The target was an iron-sulfur cluster assembly accessory protein from Candidatus Methanollivieraceae, or possibly one domain of it: MVTVTNRAADEIKKILEEEGKEDRLLRIYLAEVDYNGPRYALKLEKGISEDDVKVERNGIGVVFERSLEIELKESQIDYIDDSCGSGFAVRDQNVGGCGYNCGSCGRC

The starting binder was a nanobody: QVQLQESGGGLVQAGGSLRLSCAASGTIDAFDTMGWYRQAPGKQREWVAGIRGRSTTNYADFVKGRFTISRDNAKNTVFLQMNSLKPEDTAVYYCNRNTYSVNPGPGPWGKGTQVTVSS

Predicted complex (target, then binder):
């Protein structure tokens, strides 16, 4: 079951207000696959199809392809804001720690 | 899939200015947090600045007050205005999306654009 953190929900609502698109959905999609596995990202979505799953989490309408449901079952939408940068993340809730990876940014 | 290309680098004297551009081959979504990074020879790549939406910006401490990240209203280009450049700013500068993780190896890196600051 995918979740949305309070921080991420707040940031998403700010974006929707800035864009004047408060009725839009948030799509989770597969952005790329690398040596660490699949990498998911977020985008605004206006429409859905029969191949989509829609859920509501923390006041946010979330949509993704049905084929991704098992992969996203334990995923969390979070907003990371630290010395290595900021942005939304879609990550496995079972991965603990500081919630960052300094390998590519060289800090934290 | 969005491809990003950096430009605007060059050779400049200390104290000078440069404006870097990051052109996208497709639409950059409002949830995309775009970032500038840099890598000097023999060092790890480091985050420089980020922008989300139209105007939400943040900066690494070492560039605060000297660099400004901005975004074209057409949404396909992100800029980094670099003022008061120092020799230690010499590096290859890259742009990338940082909307989906801080994992090592965010999306594919381009060739970057070289910035060289002479004393």

The site combined a helical stretch around target Glu11 and Ile15, strands carrying Leu42 and Phe88, and a loop around Cys84. Binder Phe31 lay among hydrophobic side chains, while binder Arg52 paired with target Glu11. Numbering is sequential along each chain, without an antibody scheme. Nothing was measured: all structures and outcomes were computational predictions.

## Trial 1: T33N

With T33N engineered into CDR1, the target was predicted to find the binder an essentially unchanged partner. Thr33 had rested on target Ser86 and Gly87. Asn33 kept Gly87 and hydrogen-bonded to the Phe88 backbone, apparently an even trade. The starting design remained the incumbent.

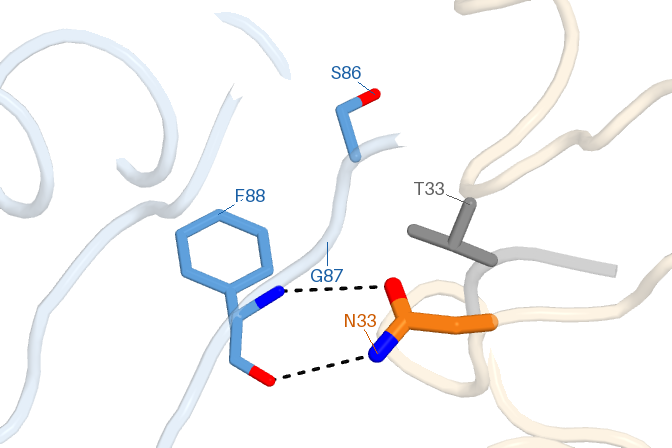
T33N near target Ser86, Gly87 and Phe88, with the old side chain gray, the new one orange and target residues blue. In every panel, a dashed line is a polar contact in that particular model; some don't hold up in repeat predictions, and the text doesn't count them.

## Trial 2: Y100T/V102T

With Y100T/V102T included in CDR3, the binder was expected to outbind the incumbent. Binder Tyr100 had made backbone hydrogen bonds with target Phe88 and Val90. In a shifted pose, the smaller Thr100 nestled against target Ala41, Leu42 and Phe88. Binder position 102, formerly grazing target Tyr100, now met Arg91. Neither edit could be credited alone, and both entered the new incumbent.

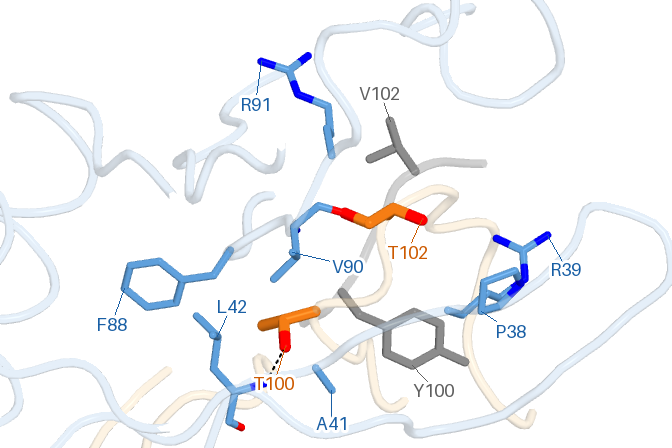
Y100T/V102T near target Ala41, Leu42, Phe88 and Arg91.

## Trial 3: P106D

Under P106D, predicted binding was about the same. This CDR3 proline had leaned on target Tyr100, whereas the aspartate only brushed Asn101 and Ser104. The pose moved, and new contacts with target Ile80 may have offset the losses. The edit was dropped.

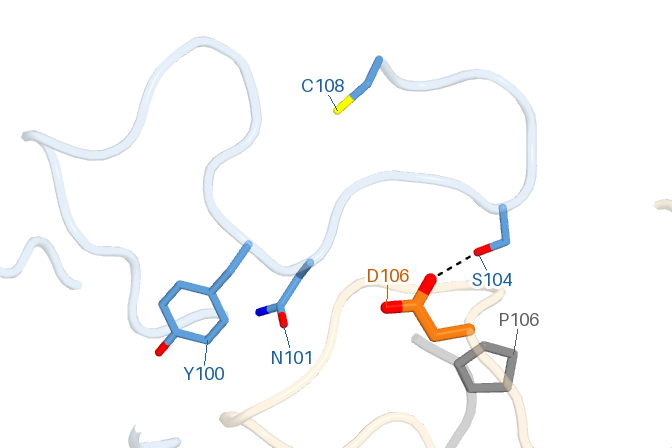
P106D near target Tyr100, Asn101 and Ser104.

## Trial 4: T100W

T100W in CDR3 disfavored binding in the model. Thr100 had fitted against target Ala41, Leu42 and Phe88, but tryptophan lay over Gly87, Phe88 and Ala89. Its large ring probably could not occupy the same space, and threonine stayed.

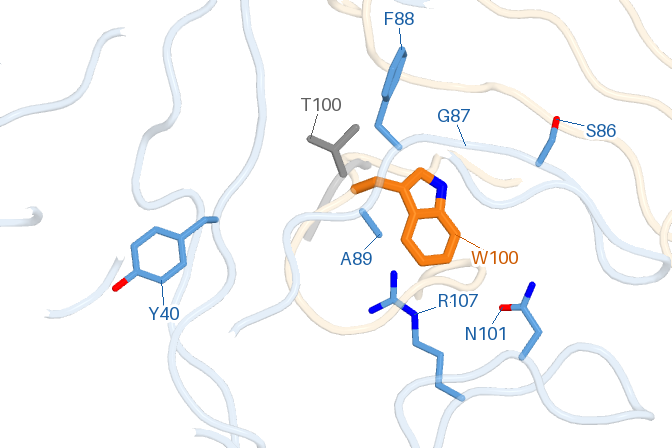
T100W near target Gly87, Phe88 and Ala89.

## Trial 5: N98R

The N98R change increased the binder's predicted affinity. Asn98, in CDR3, had scarcely reached target Ser86 and Gly87. Arginine formed a salt bridge with Asp82, hydrogen-bonded to the Cys84 backbone and lay against Ser86. Its long, positively charged side chain seemed well suited to this acidic loop, and it joined the incumbent.

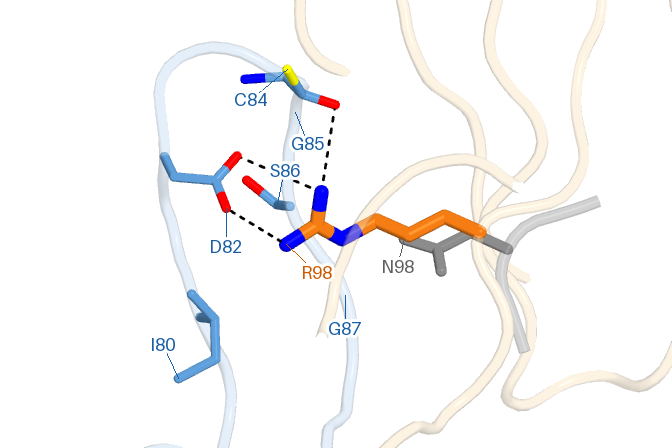
N98R near target Asp82, Cys84 and Ser86.

## Trial 6: R98F/T100Y

Given R98F/T100Y, the target was predicted to find the binder a far looser partner. Binder Phe98 could not replace arginine's salt bridge or hydrogen bond and merely skimmed target Phe88. Binder Tyr100 exchanged threonine's contacts with target Tyr40, Leu42 and Phe88 for a backbone hydrogen bond to Val90. Either loss could have mattered, and both edits were discarded.

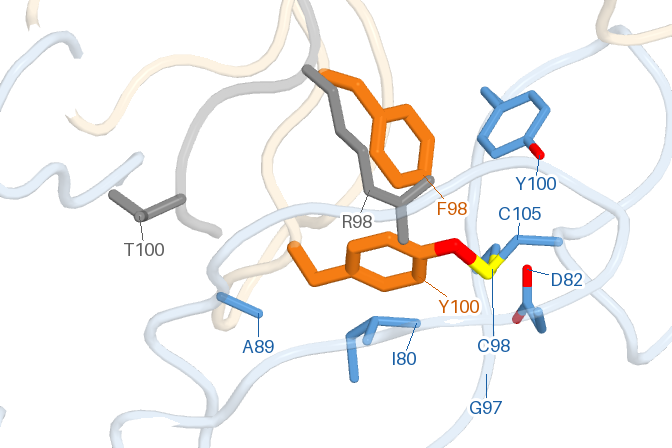
R98F/T100Y near target Ile80, Asp82 and Ala89, with the old binder laid onto the new pose.

## Trial 7: R52K

Carrying R52K in CDR2, the binder was expected to underperform the incumbent. Lysine preserved arginine's salt bridge to target Glu11, hydrogen bond to Tyr79 and packing on Ile15 and Phe88. The contacts therefore did not explain the decline, although arginine's flat guanidinium group may fit better beside aromatic rings. Arg52 stayed.

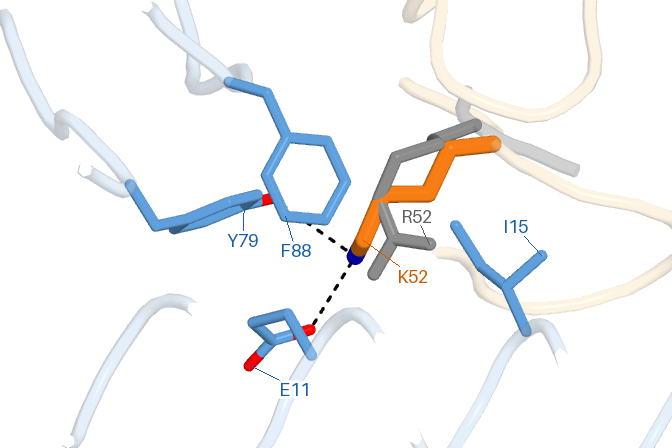
R52K near target Glu11, Ile15, Tyr79 and Phe88.

## Trial 8: T33V

Under T33V, computed binding was better. Valine, similar in shape to threonine, kept the packing on target Ser86 but lost the hydrogen bond to its backbone, while binder Arg52 gained packing on target Glu11. Since polar asparagine had brought no benefit either, a hydroxyl here may not have repaid the cost of shedding water. Val33 was carried forward.

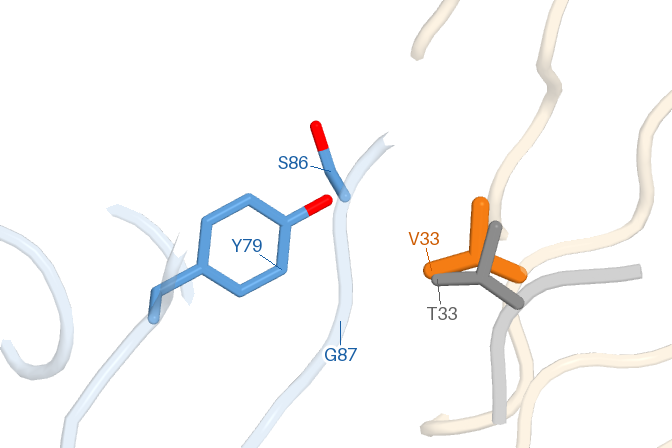
T33V near target Tyr79, Ser86 and Gly87.

## Trial 9: A30Y/F31I

A30Y/F31I in CDR1 was predicted to disfavor binding. Tyr30 made firmer contact with target Glu19 than alanine had. Ile31, however, retained only target Leu42, Leu44 and Phe88, losing phenylalanine's reach to Ile15, Leu26 and Lys43. An underfilled hydrophobic pocket was a plausible cause, though the edits were not separated. Neither was kept.

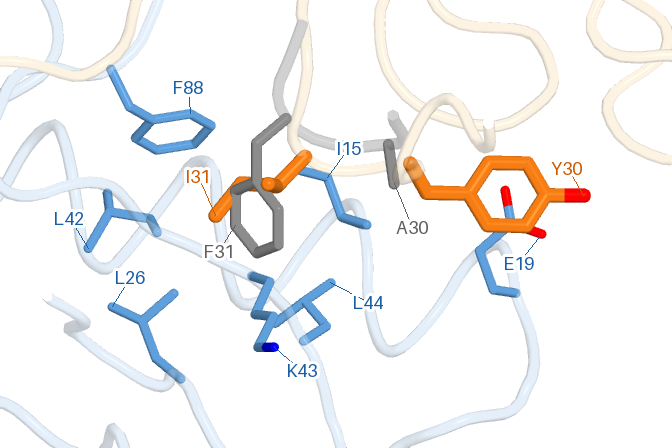
A30Y/F31I near target Ile15, Glu19, Leu26, Leu42, Leu44 and Phe88.

## Trial 10: R98K

The R98K change decreased modelled affinity. Arg98 had bridged to target Asp82 and hydrogen-bonded to the backbones of Cys84 and Gly85, while lysine only grazed that loop. Positive charge alone seemed insufficient without arginine's reach and spread of hydrogen-bond donors. The incumbent stood.

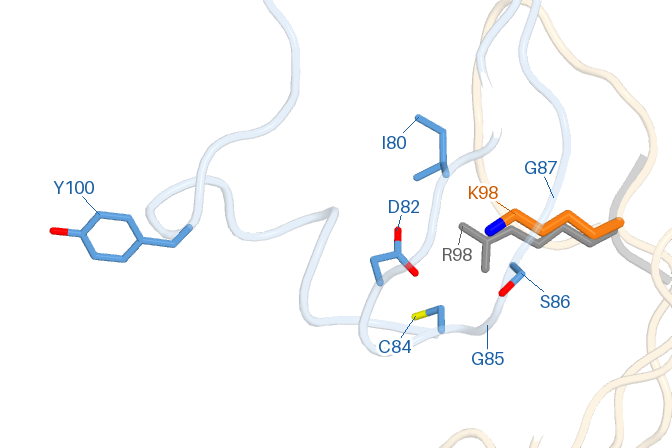
R98K near target Asp82, Cys84, Gly85 and Ser86.

## Trial 11: T99I/N103T

With T99I/N103T built into CDR3, the target was expected to find a much looser partner. Binder position 99 touched target Phe88 lightly before and after, and position 103 lost a faint contact with target Tyr100. Such marginal contacts did not account for so large a drop, and the pair was rejected.

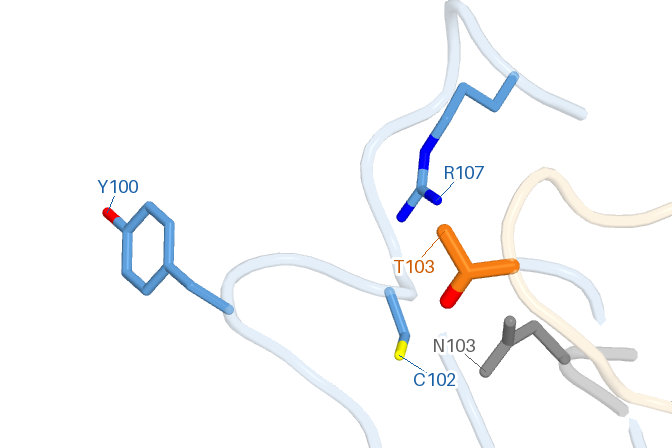
N103T near target Tyr100, Cys102 and Arg107.

## Trial 12: R98L

With R98L included, the binder was predicted to fall far short of the incumbent. Leucine settled against target Tyr100, abandoning arginine's bonds to Asp82, Cys84 and Gly85. Framework Tyr37 also lost its packing on target Cys84 and Cys108. Hydrophobic contact appeared a poor substitute for the polar network, so Arg98 remained.

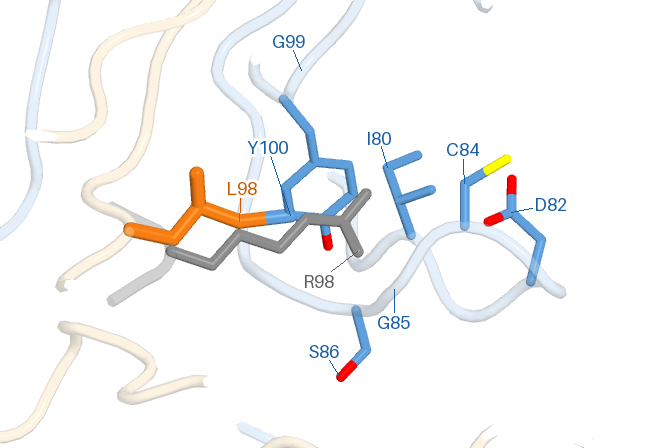
R98L near target Asp82, Cys84, Gly85 and Tyr100.

## Trial 13: N58T

Under N58T, modelled binding was essentially unaffected. Both side chains at this CDR2 position made only glancing contact with target Ser86, suggesting a peripheral role. Nearby binder residues rearranged their bonds to the target helix without net benefit, and the incumbent was retained.

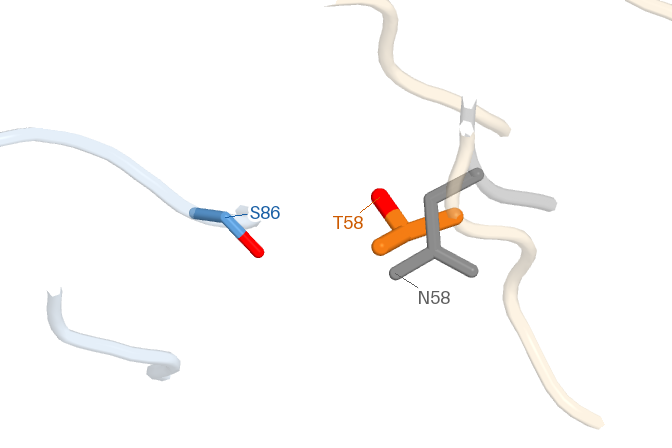
N58T near target Ser86.

## Trial 14: T99I/P106L

T99I/P106L in CDR3 disfavored predicted binding. Ile99, like threonine, hardly met target Arg39 and Phe88. Leu106 packed on target Cys108 where proline had packed on Cys84, and framework Arg45 lost its own contact with Cys108. T99I had also featured in trial 11, but never alone, so its role stayed uncertain. Both edits were dropped.

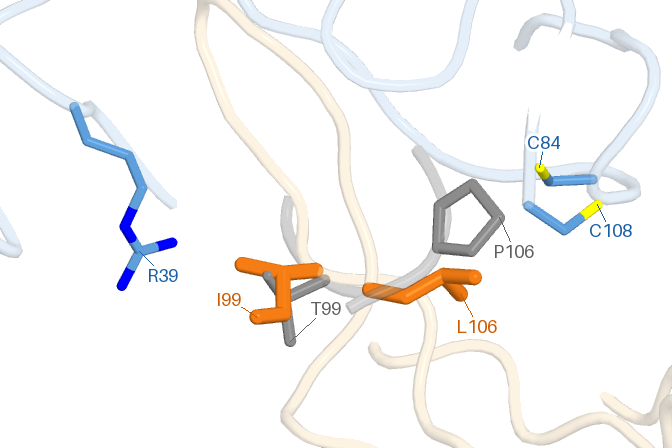
T99I/P106L near target Arg39, Cys84 and Cys108.

## Trial 15: T100L

The T100L change greatly decreased predicted affinity. Leucine kept threonine's packing on target Ala41, Leu42 and Phe88 and added Tyr40, Ala89 and Val90, while its backbone hydrogen bond moved from Arg39 to Tyr40. More contact did not help. As with tryptophan, extra bulk may have displaced CDR3, since binder Ser101 and Pro106 both lost packing. Thr100 stayed.

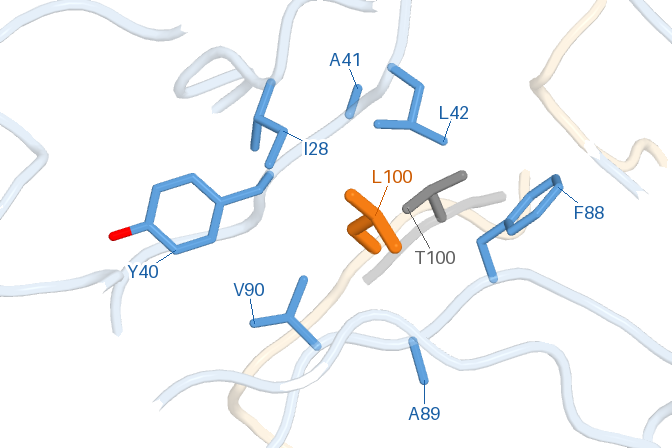
T100L near target Tyr40, Ala41, Leu42, Phe88 and Val90.

## Trial 16: T102D

With T102D introduced, the target was predicted to find the binder a far looser partner. Thr102 had lightly touched target Pro38, Ala89, Val90 and Arg91. Aspartate lay against Arg91 without forming a salt bridge, so its charge may have been partly buried with no compensation. The edit was discarded.

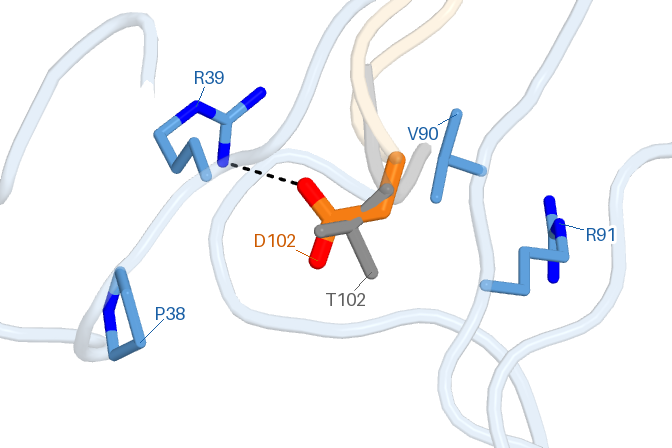
T102D near target Pro38, Val90 and Arg91.

## Trial 17: S101D

Bearing S101D, the binder was expected to underperform the incumbent by a wide margin. Ser101 had packed on target Arg39 and made a backbone hydrogen bond with Val90. Aspartate gained a salt bridge to Arg39 but lost that backbone bond, and framework contacts with target Cys84 and Cys108 disappeared. The ion pair seemingly could not offset the disturbed fit, and serine remained.

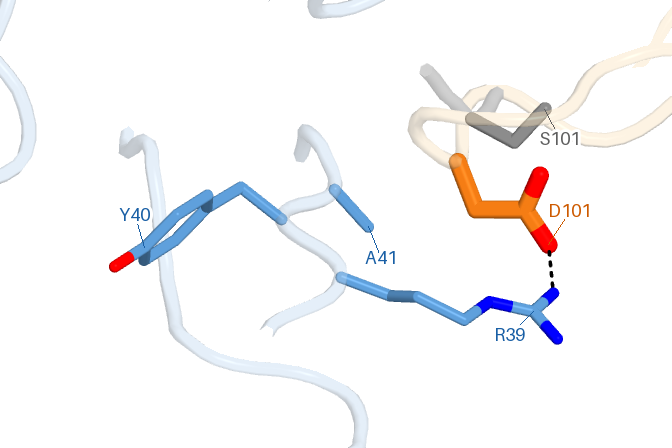
S101D near target Arg39, Tyr40 and Ala41.

## Trial 18: F31N/T102S

Under F31N/T102S, predicted binding was far worse. Binder Phe31 had filled the pocket around target Leu26, Leu42 and Phe88, while Thr102 had made only light contacts. The variant could not be placed reliably, leaving its contacts unknown. A small polar residue in that hydrophobic pocket was the likelier cause, though it was not isolated. The incumbent held.

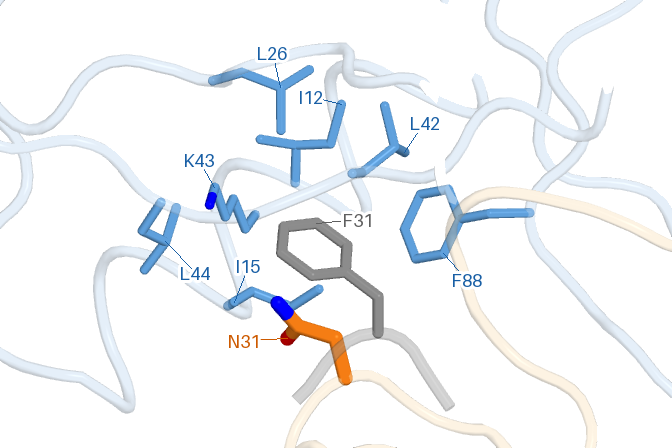
F31N near target Ile15, Leu26, Leu42 and Phe88, with the variant laid onto the earlier design's pose.

## The final design

The best design carried T33V/N98R/Y100T/V102T and was predicted to bind far better than the start, with a confidently modelled interface: QVQLQESGGGLVQAGGSLRLSCAASGTIDAFDVMGWYRQAPGKQREWVAGIRGRSTTNYADFVKGRFTISRDNAKNTVFLQMNSLKPEDTAVYYCNRRTTSTNPGPGPWGKGTQVTVSS

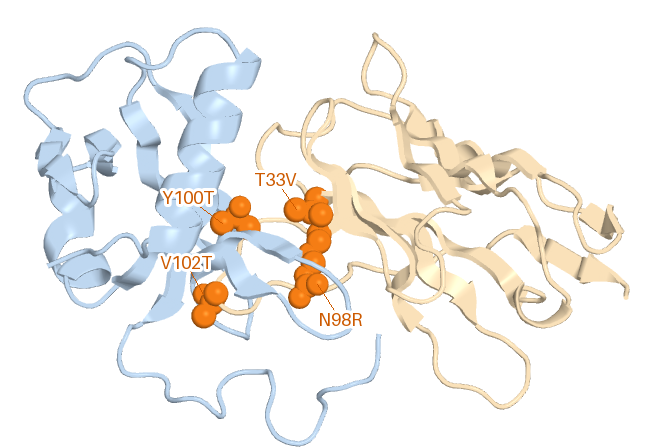
The whole final complex, with the target pale blue, the binder pale orange and side chains differing from the start as orange spheres.

## What the target wants

The predictions favored arginine at binder position 98, engaging target Asp82 and the Cys84 and Gly85 backbones, and at 52, between target Glu11 and Tyr79. Lysine matched neither. They favored compact side chains against the strands: valine at 33, threonine at 100 and 102, and serine at 101. Phenylalanine at 31 appeared to anchor the hydrophobic pocket, though it was only replaced alongside other edits. Framework Tyr37, Arg45 and Trp47 covered target Cys84, Gly85 and Cys108 but were never varied.

The predictions argued against hydrophobic residues at binder position 98, bulk at 100, and aspartate at 101 or 102, despite the nearby target arginines.